Engineer: The target is phosphopantetheine adenylyltransferase from Gammaproteobacteria: MSTKAIYPGTFDPITNGHIDIVTRAASMFDKVVLAIAASPSKKPMFSLDERIALAEQATAHLVNVEVIGFQ

The starting nanobody, numbered sequentially along its chain, is: EVQLVESGGRLVRTGGSLRLSCAASGDTSSIYYVGWFRQAPGKEREVVAEINVRGGKTWHADFVKGRFTISRDNAKNTVYLQMNSLKPEDTAVYYCAAITLSGLLIDYAHWGQGTQVTVSS

The two are predicted to dock like this:
């Protein structure tokens, strides 16, 4: 059985604190999913697509991390 | 529930120093990261510095290079931002915020009210 963690958040944008947490999770689980909320009510500074792209760049060195968006 | 209260913001001269405090109360054992953010008029909010309050790991934005230092006093549930060599462009409202591990969410979900720092030329 593989292990998987899902971390939801706004990530507007992803910071070094977020990356530290995700990096620790990536060492503990077979797969880690960063789930980026659209969060229109929070009026994020970056679009959902921008936040996804920034998060993908920030976690590109972690082979078992996947970034997705959700409503 | 976690509450954060900033204090220490005031008017200072260029080249001056100031220490901001972020006092946490409530479910403080759940706090994992504290960050300092700032927002100047007409600009987007930006992260200034972050600290892992359990392990002490810190990060500082390049634009504060060696001028600002984040630190903690866990006995007082307080995080500090020591600001030296202040410049007019450091003028902003400064906020502290926290990431907690009391759920599945890893986000800065708890924010203080902000404290105004004004640096005169």
């Amino acid at each position: 059985m593989s292990t998987k963690a899902i971390y939801p958040g706004t990530f507007d944008p992803i910071t070094n604190g977020h990356i530290d947490i995700v990096t620790r999770a990536a060492s503990m689980f077979d797969k880690v999913v960063l789930a980026i909320a659209a969060s229109p009510s929070k009026k994020p500074m970056f679009s959902l697509d921008e936040r996804i792209a920034l998060a993908e760049q920030a976690t590109a060195h972690l082979v078992n991390v996947e970034v997705i968006g959700f409503q | 529930e976690v509450q954060l209260v900033e204090s220490g913001g005031r008017l200072v001269r260029t080249g001056g120093s100031l220490r901001l405090s972020c006092a946490a109360s409530g479910d403080t054992s759940s706090i994992y990261y504290v960050g300092w953010f700032r927002q100047a008029p007409g600009k987007e909010r930006e992260v200034v510095a972050e600290i892992n309050v359990r392990g002490g790991k810190t990060w500082h934005a390049d634009f504060v290079k060696g001028r600002f230092t984040i630190s903690r006093d866990n006995a007082k549930n307080t995080v500090y931002l020591q600001m030296n060599s202040l410049k007019p462009e450091d003028t902003a409202v400064y906020y502290c915020a926290a990431i907690t591990l009391s759920g599945l969410l890893i986000d800065y979900a708890h924010w203080g009210q902000g404290t105004q720092v004004t640096v005169s030329s």

Analyst: All structures and binding effects here are inferred by computation, not measured.

Engineer: What do the binder mutations L105E and D107F do?

Analyst: In CDR3, Leu105 rests on target Pro8, while Asp107 touches target Gly9 and hydrogen-bonds to Thr10. Predicted binding is reduced, and no reliable pose emerges. Phenylalanine cannot make aspartate's hydrogen bonds, and glutamate may suit the nonpolar proline poorly.

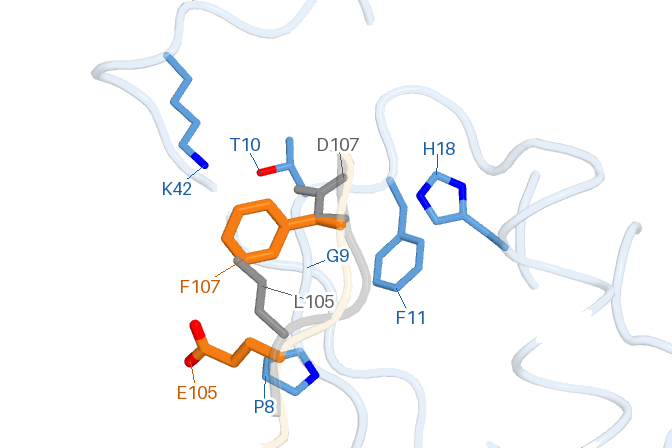
L105E and D107F overlaid on the starting pose near target Pro8 and Thr10, with old side chains gray, new ones orange and target residues blue. Only one of the repeated predictions is pictured each time, with dashes for its possible hydrogen bonds; the text follows the consensus of the predictions, so the two can differ.

Engineer: And E50Q with L105F?

Analyst: Glu50, in CDR2, hydrogen-bonds to target Thr15 and the backbone of Asn16 and Gly17; Leu105 contacts target Pro8. The calculation disfavors this mutant and leaves its placement uncertain. Backbone NH groups at a helix's start often welcome negative charge, so neutralizing Glu50 may be the cost.

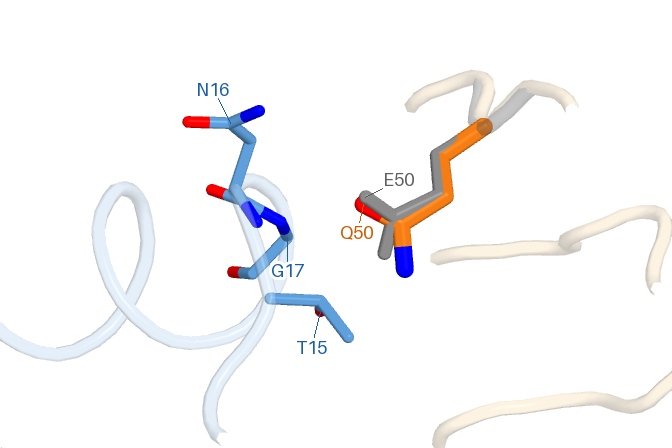
E50Q overlaid on the starting pose beside target Thr15, Asn16 and Gly17.

Engineer: What about E50S and N52Y?

Analyst: Glu50 holds that same helix end, while binder Asn52 only grazes target Asp20 and Arg24. This is expected to be a weaker binder, with no dependable pose. Serine is probably too short to replace glutamate, though the bulky tyrosine could also interfere.

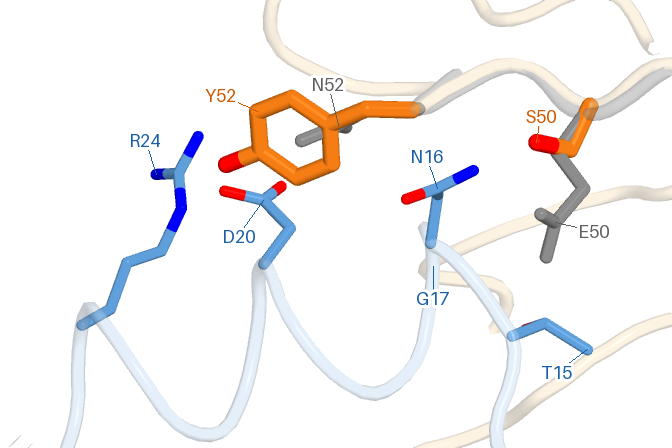
E50S and N52Y overlaid on the starting pose near target Thr15, Asp20 and Arg24.

Engineer: How do Y33L and L105I fare?

Analyst: Tyr33, in CDR1, lies against target Gly17, Asp20 and Ile21 and hydrogen-bonds to Asp20; Leu105 meets target Pro8. The pair underperforms in silico. Its contacts are uncertain, but losing tyrosine's ring and hydroxyl is a plausible cause.

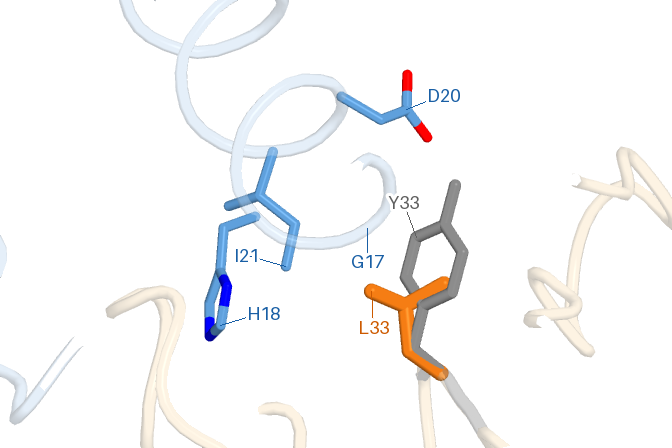
Y33L overlaid on the starting pose against target Gly17, Asp20 and Ile21.

Engineer: What happens with G55D and L105F?

Analyst: Gly55, in CDR2, has no lasting contact, and Leu105 touches target Pro8. Predicted binding is greatly improved, and this mutant becomes the template for further mutations. Asp55 forms a salt bridge with target Arg24, and Phe105 covers target Pro8 and Gly9. Binder Lys57 and Leu104 also gain packing against target Asp20 and Pro8, respectively. Both charge pairing and the broader ring may help, but their shares cannot be separated.

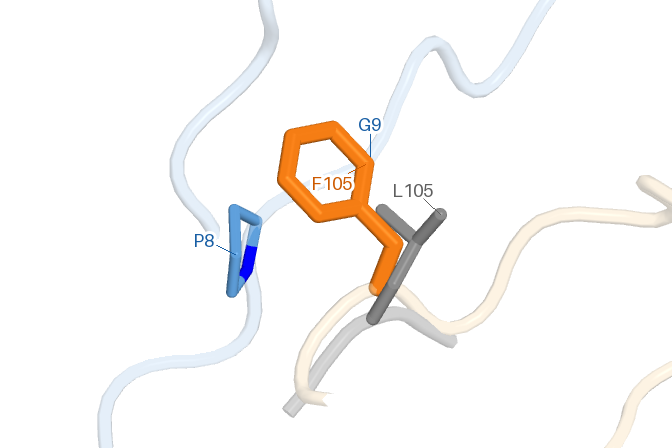
L105F beside target Pro8 and Gly9.

Engineer: On that template, what about Y33D and I106F?

Analyst: Tyr33 bonds to target Asp20. Ile106, in CDR3, contacts target Tyr7, Phe11 and Ile21, with a backbone hydrogen bond to His18. The combination is predicted to be severely damaging and yields no trustworthy pose. Asp33 would put negative charge beside target Asp20, a likely repulsion; the phenylalanine's own effect is unclear.

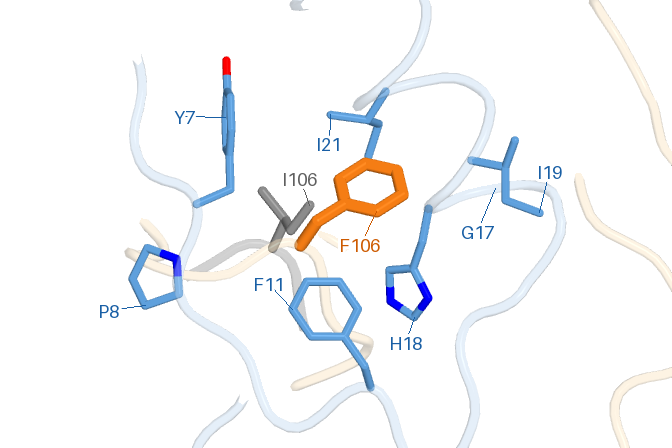
I106F overlaid on the template's pose among target Tyr7, Phe11 and Ile21.

Engineer: And W59Y with D107N?

Analyst: Trp59, in CDR2, leans on target Asn16; Asp107 engages target Gly9 and Thr10 and now pairs with Lys42. Predicted binding is sharply reduced. Tyr59 reaches target Asn16 and Asp20, while binder Lys57 loses its packing against Asp20. Asn107 keeps the bond to Thr10's backbone but loses the salt bridge, suggesting that the charge matters.

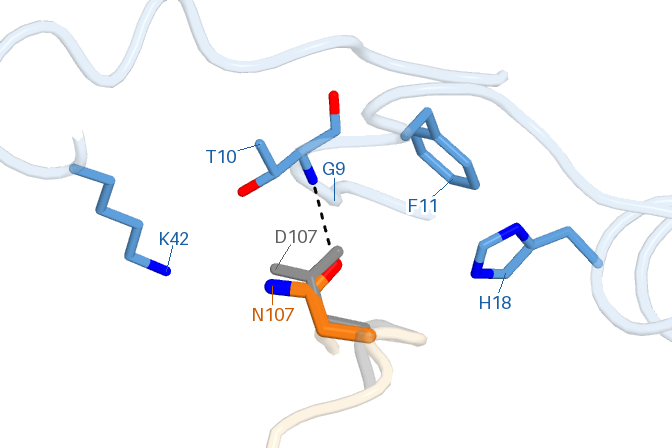
D107N near target Gly9, Thr10 and Lys42.

Engineer: What comes of N52H, I99M, I106W and D107Q together?

Analyst: Asn52 skims the target helix, Ile99 in CDR3 touches target Ile21, Ile106 sits among target Tyr7, Phe11 and Ile21, and Asp107 pairs with target Lys42. The calculation strongly disfavors the set and cannot place it reliably. Crowding by tryptophan and loss of the acid are both possible reasons.

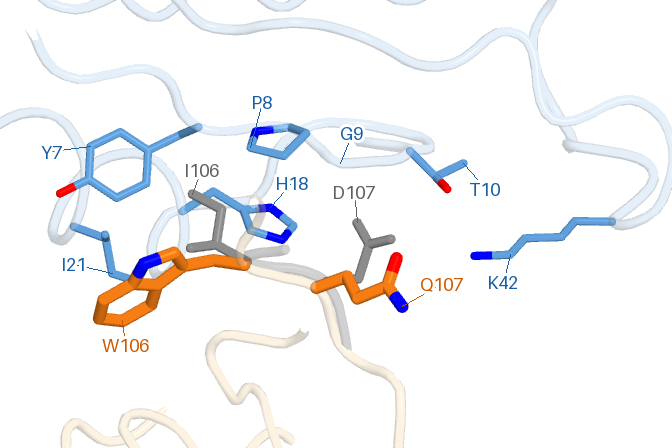
I106W and D107Q overlaid on the template's pose near target Tyr7, Thr10 and Lys42.

Engineer: How about N52F and K57Q in CDR2?

Analyst: Asn52 brushes target Asp20 and Arg24; Lys57 forms a salt bridge with Asp20, though close to the positive Arg24. A much weaker binder is expected, with no settled pose. Glutamine gives up the charge pair, and phenylalanine may fit this charged patch poorly.

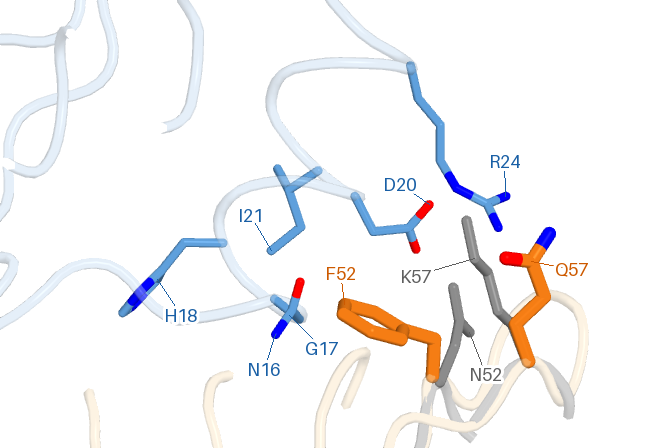
N52F and K57Q overlaid on the template's pose near target Asp20 and Arg24.

Engineer: What do Y33L, D55N, K57R and I106F do?

Analyst: Tyr33 and Lys57 hold target Asp20, Asp55 pairs with target Arg24, and Ile106 meets target Tyr7, Phe11 and Ile21. This mutant underperforms badly in silico, and its geometry is unresolved. Removing both Tyr33 and the charge at 55 may loosen the hold on the helix, but no single mutation can be blamed.

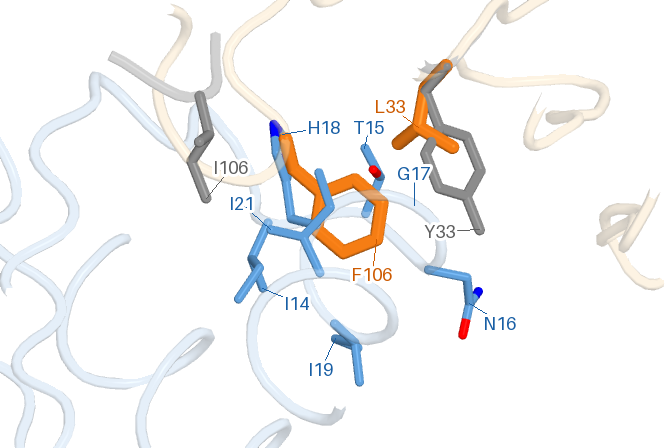
Y33L and I106F overlaid on the template's pose near target Gly17, His18 and Ile21.

Engineer: And T28I, D55S, F105T and I106L?

Analyst: Thr28, in CDR1, has no stable partner. Asp55 pairs with target Arg24, Phe105 covers target Pro8 and Gly9, and Ile106 occupies the hydrophobic patch around target Phe11. Predicted binding is greatly reduced. Ile28 stays unengaged and Leu106 keeps the patch, but Ser55 loses Arg24 and Thr105 loses Gly9. Binder Ile99 and Leu104 also lose their packing. These losses apparently outweigh a hydrogen bond gained between binder Tyr32 and target Arg24.

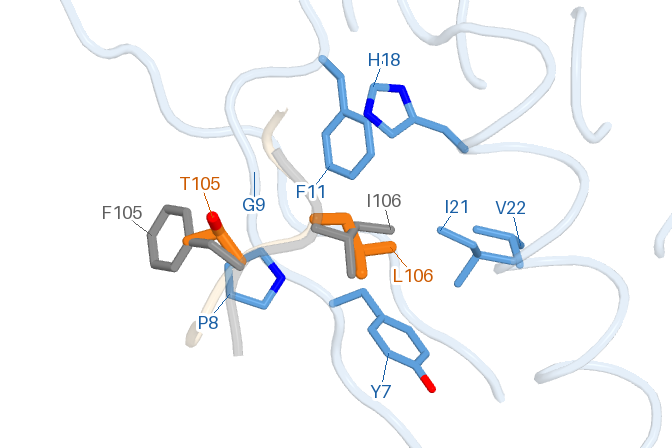
F105T and I106L near target Tyr7, Pro8, Gly9 and Phe11.

Engineer: What about V34I, S102E, I106L and A109D?

Analyst: Val34 in CDR1 and Ser102 and Ala109 in CDR3 make no persistent contact; Ile106 occupies that hydrophobic patch. The calculation favors this mutant, which becomes the template. Asp109 forms a salt bridge with target Lys42, Leu106 shifts its packing and backbone hydrogen bond to target Tyr7, and Ile34 and Glu102 remain unengaged. Framework residues Glu44, Arg45 and Val47 gain contacts with target Phe46, Met45 and Thr15, respectively, while binder Leu104 leaves Pro8. The new salt bridge is a likely contributor, though it is not tested alone.

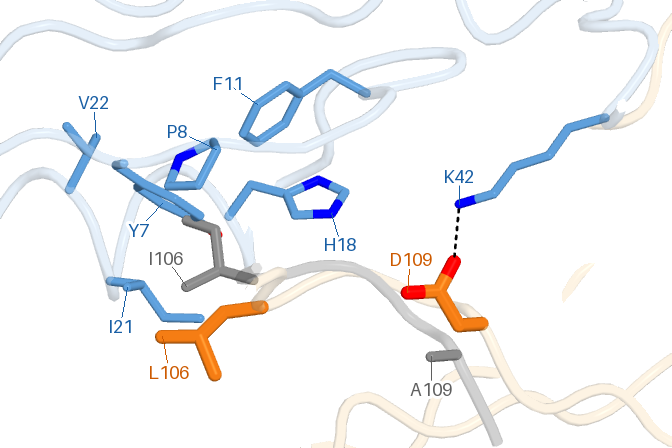
I106L and A109D near target Tyr7 and Lys42.

Engineer: How does it respond to E50P and I99Q?

Analyst: Glu50 bonds to target Thr15, Asn16 and Gly17, and Ile99 rests against target Ile21. The pair is predicted to be highly damaging, with no credible pose. Proline removes those hydrogen bonds and may distort the binder's strand, while glutamine makes a hydrophobic contact polar.

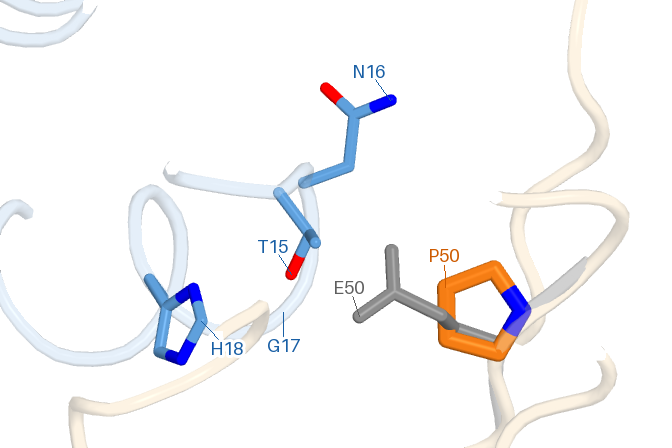
E50P overlaid on the template's pose beside target Thr15, Asn16 and Gly17.

Engineer: And to D55S with F105N?

Analyst: Asp55 pairs with target Arg24, and Phe105 now spans target Pro8, Gly9 and Ala37. This is expected to be a far weaker binder. Ser55 loses the salt bridge, Asn105 retains only Pro8, and neighboring CDR3 hydrogen bonds rearrange. As with the earlier serine and threonine replacements, the acid, the ring or both appear important.

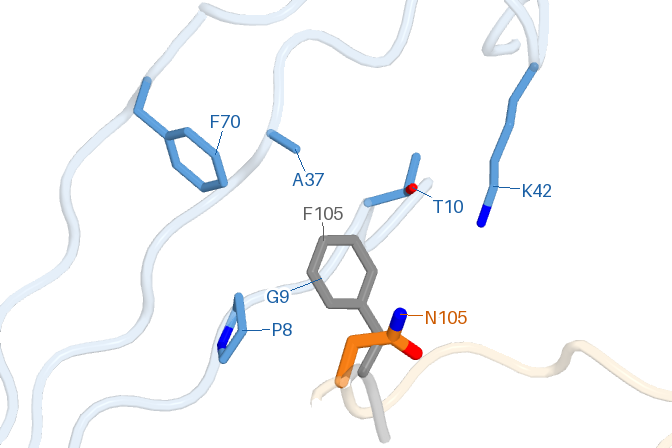
F105N near target Pro8, Gly9 and Ala37.

Engineer: What do K57R and D109E do?

Analyst: Lys57 pairs with target Asp20, and Asp109 with target Lys42. Predicted binding is reduced. Both salt bridges survive, but binder Leu106 trades its bond to target Tyr7 for other contacts, Asp107 loses a bond to target Phe11's backbone, and Glu44 leaves target Phe46. The longer side chains may shift the fit, though the contacts give no clear explanation.

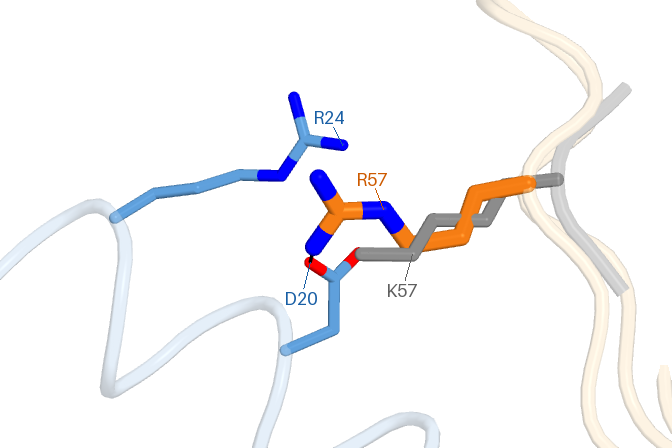
K57R beside target Asp20 and Arg24.

Engineer: What about T58A and L106F?

Analyst: Thr58, in CDR2, has no regular contact, while Leu106 touches target Tyr7 and makes a backbone hydrogen bond to it. This mutant outperforms the template in silico and replaces it. Phe106 keeps those contacts and adds packing and a backbone-to-backbone bond with target Pro8, although binder Glu44 loses target Phe46. Ala58 stays unengaged, so the ring is the likelier contributor, without being isolated. Both earlier Phe106 mutants also lack Tyr33, which may explain their poor predictions.

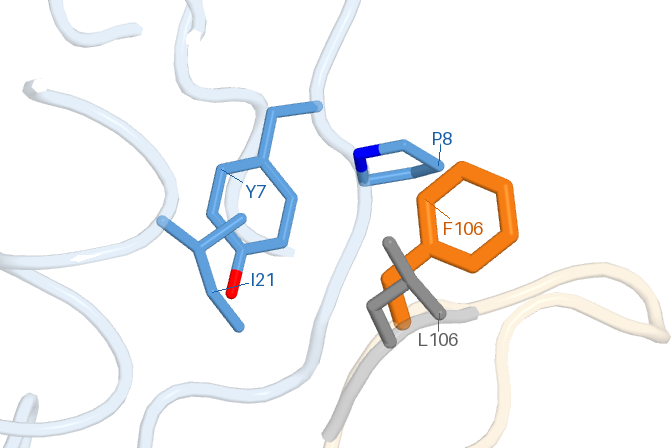
L106F near target Tyr7, Pro8 and Ile21.

Engineer: And Y32D with D107Y?

Analyst: Tyr32, in CDR1, lies against target Ile21. Asp107 now touches target Gly9 and hydrogen-bonds to His18 and the backbone of Thr10 and Phe11. The calculation heavily disfavors the pair and finds no reliable placement. Tyrosine probably cannot reproduce that compact network, and Asp32 is a poor partner for isoleucine.

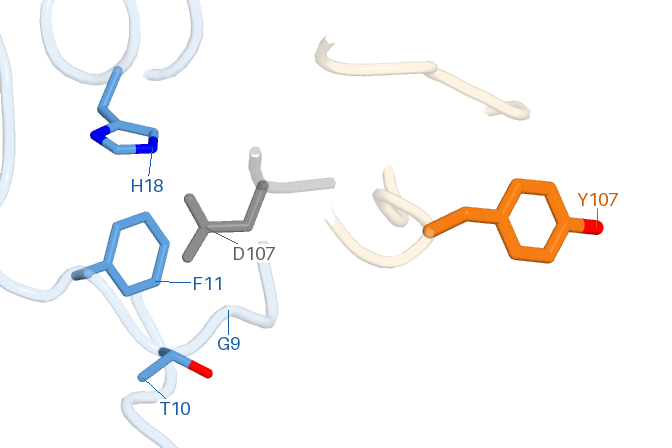
D107Y overlaid on the template's pose near target Thr10, Phe11 and His18.

Engineer: Which design is best overall?

Analyst: The template carrying V34I, G55D, T58A, S102E, L105F, I106F and A109D has a confidently modelled interface and is predicted to bind far better than the start: EVQLVESGGRLVRTGGSLRLSCAASGDTSSIYYIGWFRQAPGKEREVVAEINVRDGKAWHADFVKGRFTISRDNAKNTVYLQMNSLKPEDTAVYYCAAITLEGLFFDYDHWGQGTQVTVSS

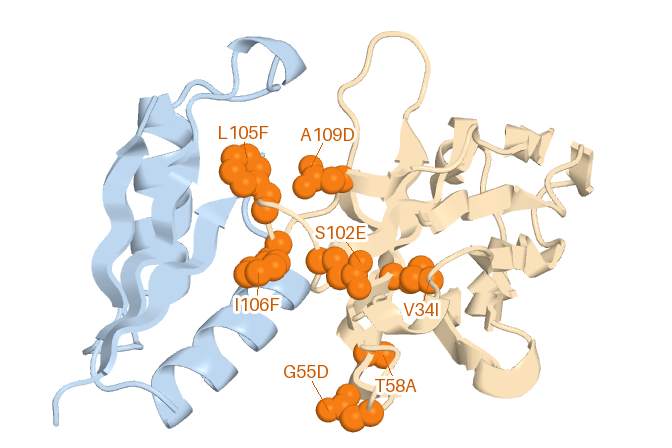
The final complex, with the target pale blue, the binder pale orange and side chains that differ from the start as orange spheres.

Engineer: What does this target want from a binder?

Analyst: Along the target's helix, the predictions favor binder Glu50 at the Thr15 to Gly17 end, Tyr33 and Lys57 at Asp20, and Asp55 opposite Arg24, with Tyr32 and Ile99 covering Ile21. In CDR3, they favor phenylalanines at 105 and 106 over target Tyr7 to Gly9, with Phe105 also reaching target Ala37 and Phe70. Aspartate suits both 107, against the target's Thr10 loop and His18, and 109, opposite target Lys42.

Because the mutations come in groups, these individual preferences are inferences. The predictions argue against removing the acids at 50, 55 and 107, replacing the tyrosines at 32 and 33, putting small polar residues at 105, or lengthening the charged side chains at 57 and 109 together.